The target is an HTH araC/xylS-type domain-containing protein from a bioreactor metagenome, possibly a single domain of it.

Target sequence: MIAIPSLTHSLFLFFIGYVGYHQDFTIANFTRDVNDYNRAILTATEKKQFSLKDKITKQRLFDLLQKSELYKNPELRITDIALMLGTNRTYISRIVNEEMQTNFCDWVNSFRVEYVKRIMKNPEFNSLSMLQIAEMSGFSSLSAFYRVFKAKEGIAPGEYRGEK

Starting nanobody (VHH), numbered sequentially along the chain: QVQLQESGGGLEQPGGSLRLSCATSGVTSGIKMRGWYRQAPGKQRELVATFYGRKTEYYADFVEGRFTISRDNAKNTVYLQMNGLRPEDTAVYYCHAYRYDPDSDDEYDYWGQGTQVTVSS

All structures and effects on binding here are computed rather than measured, and each outcome reflects how a structure prediction model rates the interface.

## Round 1: positions 57 and 100

The binder changes from E to L at position 57 in CDR2 and from Y to P at position 100 in CDR3, and it ranks far lower than the starting design. Originally, E57 only grazes the target's S68, while Y100 lies against the target's R77. The variant cannot be placed reliably, so its contacts are unknown. Proline removes the aromatic ring and restricts the backbone, which may distort CDR3, but the two edits cannot be separated.

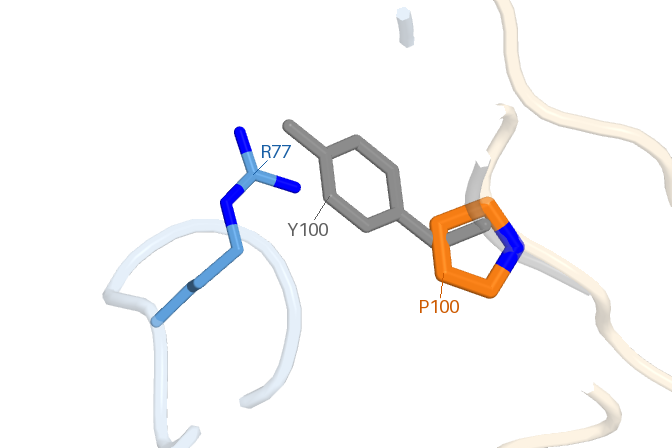
Y to P at position 100, with the variant overlaid on the earlier pose: old side chain in gray, new in orange and target R77 in blue. The close-ups each come from a single predicted structure, whose polar contacts are dashed; the text follows the consensus of the predictions, so the two can differ.

## Round 2: positions 53 and 108

G to N at position 53 in CDR2, together with Y to F at position 108 in CDR3, is expected to hurt badly. Where G53 just brushes the target's N73, the new asparagine hydrogen-bonds to target E75. Position 108 has no stable contact in either form. Elsewhere, binder T56 leaves target L70, and binder D105 loses its salt bridge to target R77. A new hydrogen bond can evidently accompany a net loss.

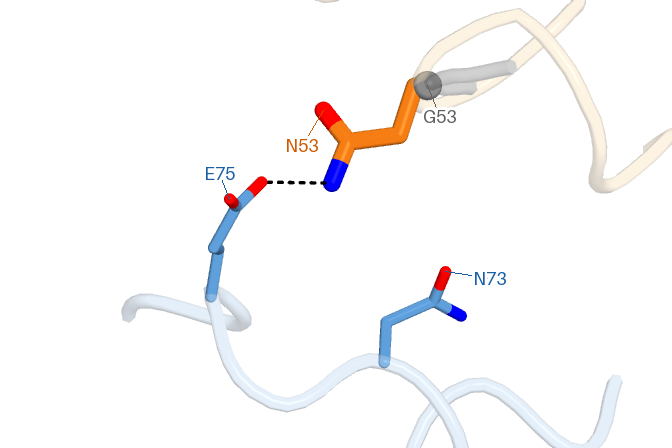
G to N at position 53 near target N73 and E75, with the old binder overlaid on the new pose.

## Round 3: positions 100 and 105

Two CDR3 edits, Y to R at position 100 and D to E at position 105, give a design that is inferior by the score. E105 preserves the salt bridge to target R77. R100 still lies against R77, now placing like charges together, and also reaches the target's D80 and E75 backbone. The pose shifts, and binder K32 loses those same two partners, suggesting that the arginine merely displaces an existing interaction.

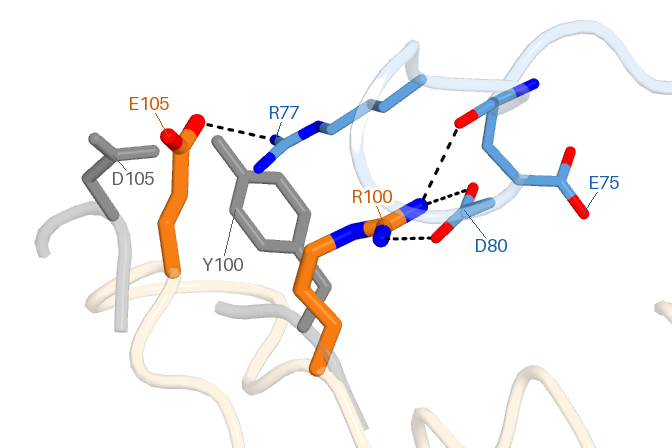
Y to R at position 100 and D to E at position 105, with target E75, R77 and D80.

## Round 4: positions 98 and 109

With Y to F at position 98 and D to H at position 109, both in CDR3, the design ranks higher and becomes the running best. F98 rests on target L83 as the tyrosine did, and H109 joins it, giving up the aspartate's salt bridge to target R39. Surrounding a leucine with rings may suit its nonpolar surface, though neither edit can be credited alone.

As the pose adjusts, binder K55 hydrogen-bonds to the backbone of target E135, binder T56 moves from target L70 to E69, and binder D105 parts from target R77.

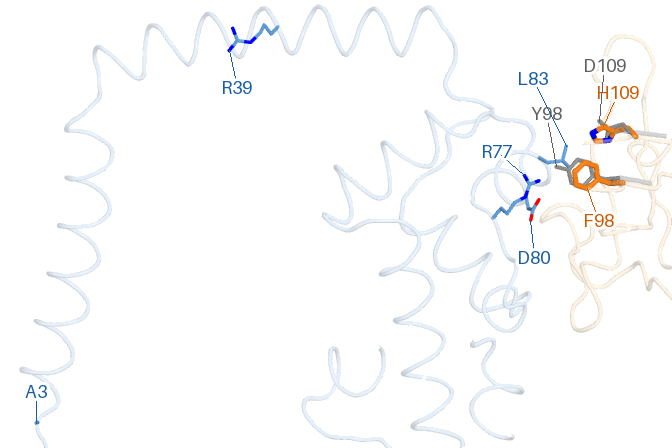
Y to F at position 98 and D to H at position 109, with target R39, R77, D80 and L83.

## Round 5: position 52

Changing Y to W at position 52 in CDR2 drops the design far below the running best. Both rings touch the target's L70, N73, L76, D80 and M84 and hydrogen-bond to D80, so the local contacts do not explain the drop. The bulkier ring may nudge the binder out of place: its M33, K55 and T56 lose contact with target M84, E135 and E69, respectively.

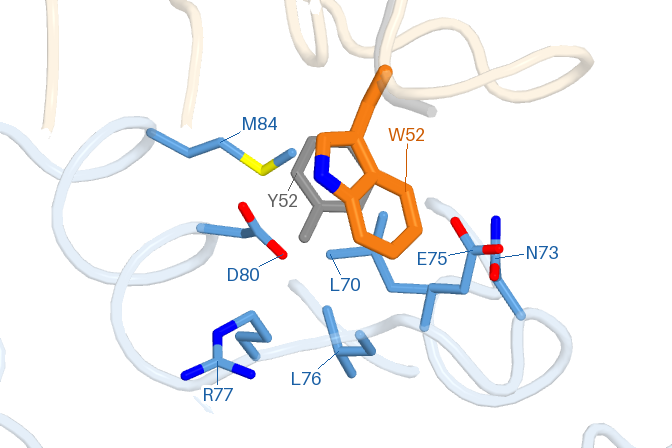
Y to W at position 52 among target L70, N73, L76, D80 and M84, with the old binder overlaid on the new pose.

## Round 6: position 58

Y to V at position 58 in CDR2 is superior by the score and is carried forward alongside F98 and H109. The tyrosine touches target L64 and M84, whereas the valine sits against L70 and M84. In the shifted pose, binder framework residue Y37 hydrogen-bonds to the backbone of target L83. Binder T56 returns from target E69 to L70, and binder K55 releases target E135. A compact nonpolar side chain plausibly lets the binder settle better onto this hydrophobic helical surface.

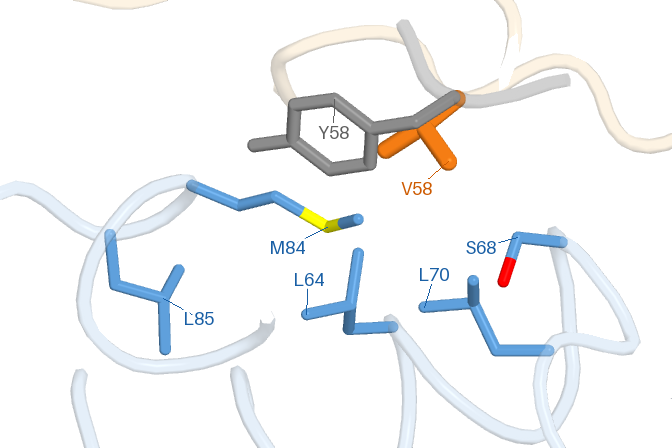
Y to V at position 58, with target L64, S68, L70 and M84.

## Round 7: position 58

The next edit, V to H at position 58, ranks far lower than the running best. Histidine keeps the contact with target M84 but loses L70. Binder M33 also slips off M84, and binder K32 no longer rests against target E75. New polar contacts from CDR3 to target R77 and T79 apparently do not compensate. Since valine outranks both tyrosine and histidine, the site seems to prefer a small aliphatic group to a ring bearing polar atoms.

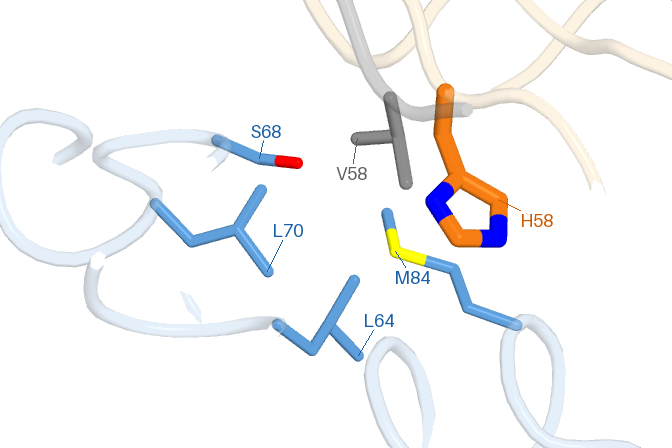
V to H at position 58, with target L64, S68, L70 and M84.

## Round 8: position 52

An edit of Y to R at position 52 is expected to hurt greatly. The tyrosine nestles among target L70, L76 and M84 while bonding to D80, but the arginine variant yields no trustworthy pose. Although arginine could in principle pair with D80, its flexible, charged side chain is probably a poor match for those nonpolar neighbors.

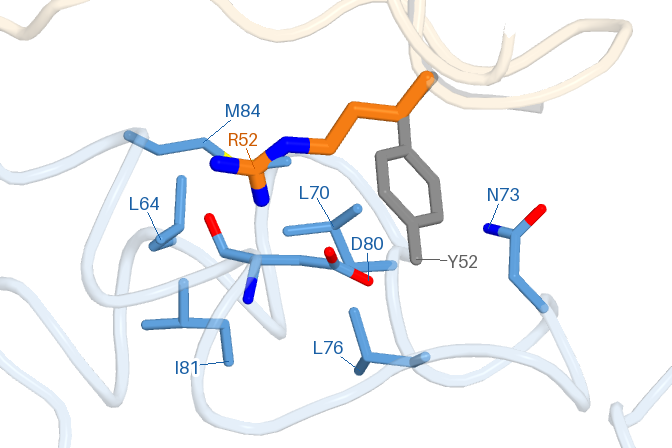
Y to R at position 52 among target L70, L76, D80 and M84, with the variant overlaid on the earlier pose.

## Round 9: position 52

Going from Y to H at position 52 leaves the design far inferior by the score. Histidine touches the same target residues as tyrosine, keeps the hydrogen bond to D80 and adds one to N73. However, the pose moves and binder T56 loses its own bond to target N73. The smaller, more polar ring may fill the site less well, even with the same neighbors.

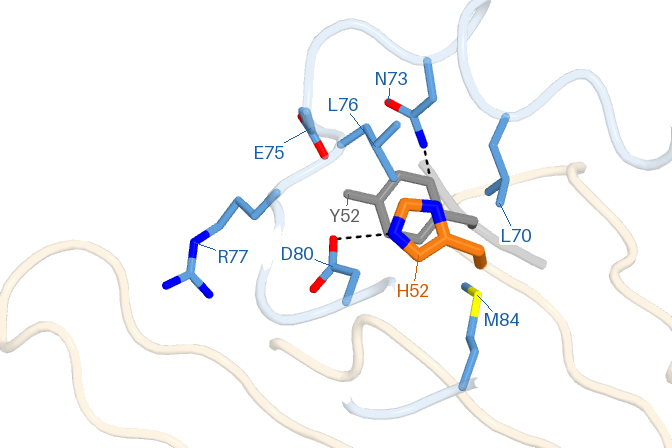
Y to H at position 52, with target L70, N73, L76, D80 and M84.

## Round 10: positions 32 and 100

Pairing K to G at position 32 in CDR1 with Y to W at position 100 ranks far lower. K32 forms a salt bridge with target D80 and a hydrogen bond to the E75 backbone, while glycine makes no lasting contact. W100 lies against target R77 much as the tyrosine does. Binder M33 gains contact with target D80, and binder T56 loses target L70. The missing lysine is the likelier cause, although it is not tested alone.

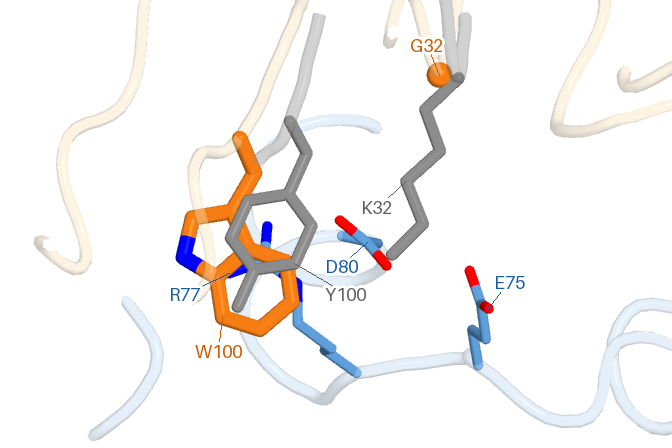
K to G at position 32 and Y to W at position 100, with target E75, R77 and D80.

## Round 11: position 56

T to I at position 56 in CDR2 leaves the ranking essentially unchanged, and the running best keeps T56. Threonine touches target L70 and hydrogen-bonds to N73. Isoleucine has no hydroxyl for that bond but lies against target L70, K72 and N73, so broader packing may roughly repay the loss.

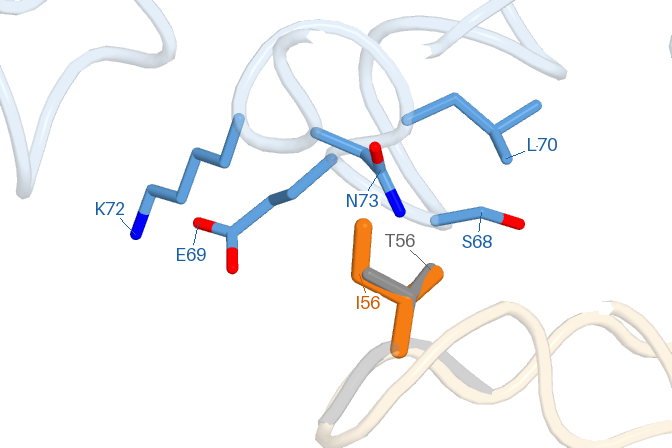
T to I at position 56 near target L70, K72 and N73, with the old binder overlaid on the new pose.

## Round 12: positions 98 and 100

Together, F to W at position 98 and Y to E at position 100 are expected to hurt severely. W98 keeps contact with target L83 and extends to D80, while E100 replaces ring packing on target R77 with a salt bridge. Binder V58 also reaches target S68. Yet binder K32 no longer rests against target E75 and D80 in the altered pose. The larger ring may crowd the lysine, or R77 may be better served by an aromatic partner.

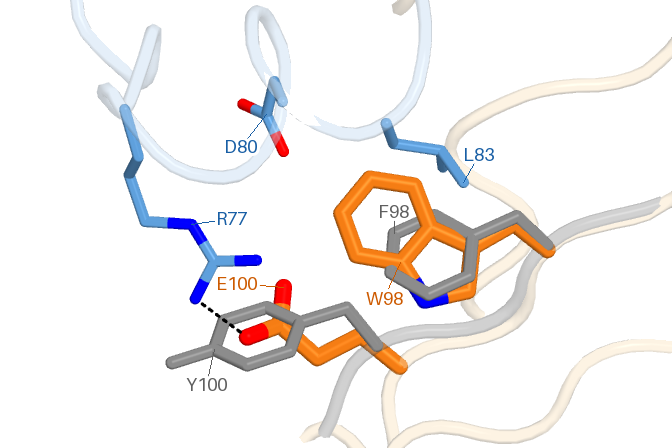
F to W at position 98 and Y to E at position 100 near target R77, D80 and L83, with the old binder overlaid on the new pose.

## Round 13: positions 52 and 98

This round combines Y to W at position 52 with F to Y at position 98, and the result is far inferior by the score. Y98, the starting residue, still touches target L83. W52 keeps the tyrosine's neighbors but lacks its hydrogen bond to target D80. Binder T56 loses target L70 and N73, while binder D61 gains a salt bridge to target K67. Tryptophan alone causes a large drop in round 5, so it could account for this one.

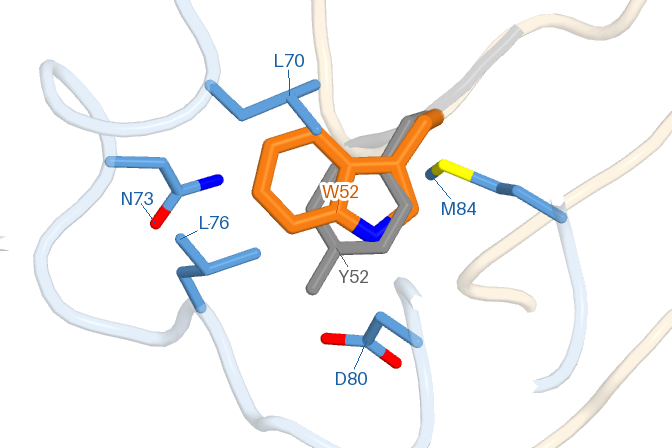
Y to W at position 52 among target L70, N73, L76, D80 and M84, with the old binder overlaid on the new pose.

## Round 14: position 57

After E to Q at position 57, the design ranks about level with the running best, and the edit is not kept. Although the pose moves, either side chain only skims target S68. The negative charge appears to matter little at this edge of the interface.

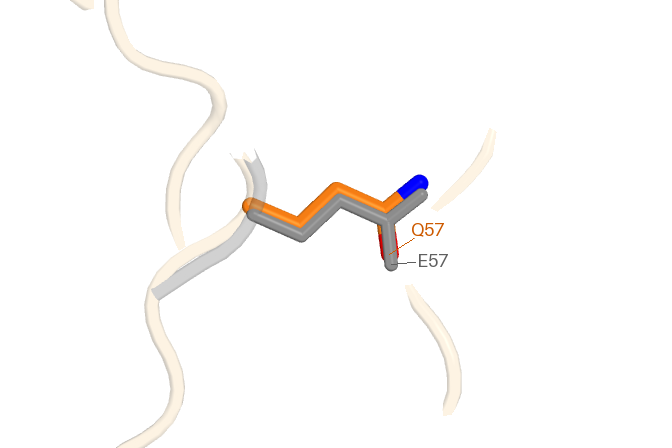
E to Q at position 57, with no target residue near enough to be drawn.

## Round 15: position 52

A design with Y to M at position 52 ranks far lower. Methionine still touches target L70, L76, D80 and M84, but loses both the N73 contact and the hydrogen bond to D80. Binder T56 also loses its bond to target N73, while binder M33 moves against D80. Hydrophobicity alone seems unable to replace tyrosine's shape and hydroxyl.

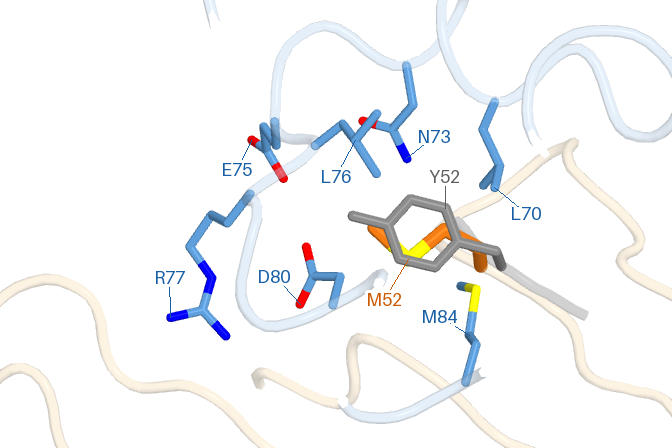
Y to M at position 52, with target L70, N73, L76, D80 and M84.

## Round 16: positions 32 and 53

K to I at position 32 and G to P at position 53 are jointly expected to hurt a great deal. In the running best, K32 engages target E75 and D80, and G53 lightly touches target N73 and E75. The variant's placement is too uncertain to read contacts from. Isoleucine cannot form the lysine's salt bridge, and proline may strain CDR2, so either could be responsible.

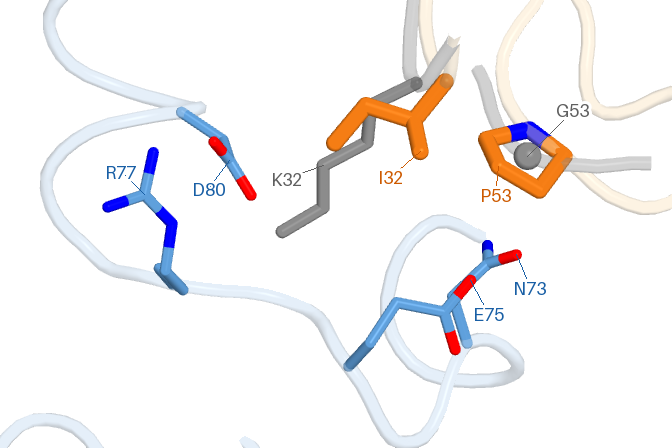
K to I at position 32 and G to P at position 53 near target N73, E75, R77 and D80, with the variant overlaid on the earlier pose.

## Round 17: positions 32 and 98

With K to Q at position 32 and F to W at position 98, the binder ranks far lower. No dependable pose emerges to show what becomes of the contacts with target E75, D80 and L83. Glutamine lacks the charge that pairs K32 with D80, and tryptophan may be too bulky beside L83. Both inferences agree with earlier rounds, but neither edit is isolated.

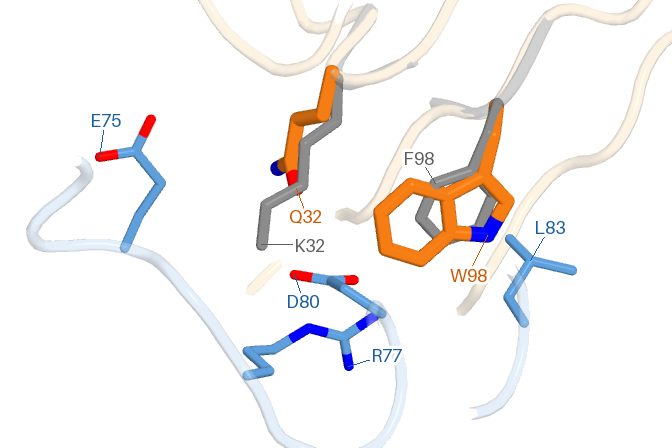
K to Q at position 32 and F to W at position 98 near target E75, R77, D80 and L83, with the variant overlaid on the earlier pose.

## What the predictions favor

The overall best is the design from round 6, carrying Y to V at position 58, Y to F at position 98 and D to H at position 109. It ranks far higher than the start, and its interface is predicted with confidence.

Final sequence: QVQLQESGGGLEQPGGSLRLSCATSGVTSGIKMRGWYRQAPGKQRELVATFYGRKTEVYADFVEGRFTISRDNAKNTVYLQMNGLRPEDTAVYYCHAFRYDPDSDDEYHYWGQGTQVTVSS

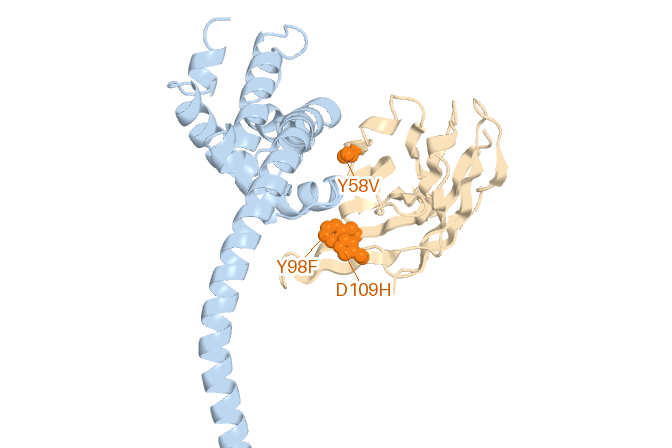
The whole final complex, with the target in pale blue, the binder in pale orange and side chains that differ from the start as orange spheres.

The predictions favor a binder that covers the target's nonpolar L70, L76, L83 and M84 while pairing with nearby D80 and R77. The clearest preference is for tyrosine at binder position 52, where the ring meets nonpolar neighbors and the residue hydrogen-bonds to target D80. Tryptophan, histidine, methionine and arginine all rank far lower. At position 58, compact, nonpolar valine is preferred to tyrosine or histidine. Binder F98 and H109 are favored as a pair around target L83, with binder M33, Y37 and L47 completing the contacts to L83 and M84.

On the polar side, the predictions support keeping binder K32 opposite target D80, Y100 against target R77 and glycine at position 53, though this evidence comes entirely from paired edits. Binder E107 also pairs with R77 but is untested. Position 56 tolerates isoleucine, and position 57 tolerates glutamine. Designs with proline at position 53 or 100, or tryptophan at position 98, are disfavored. So are several that gain a hydrogen bond or salt bridge while loosening the binder's K32 or T56, so each new contact is best weighed against what it displaces.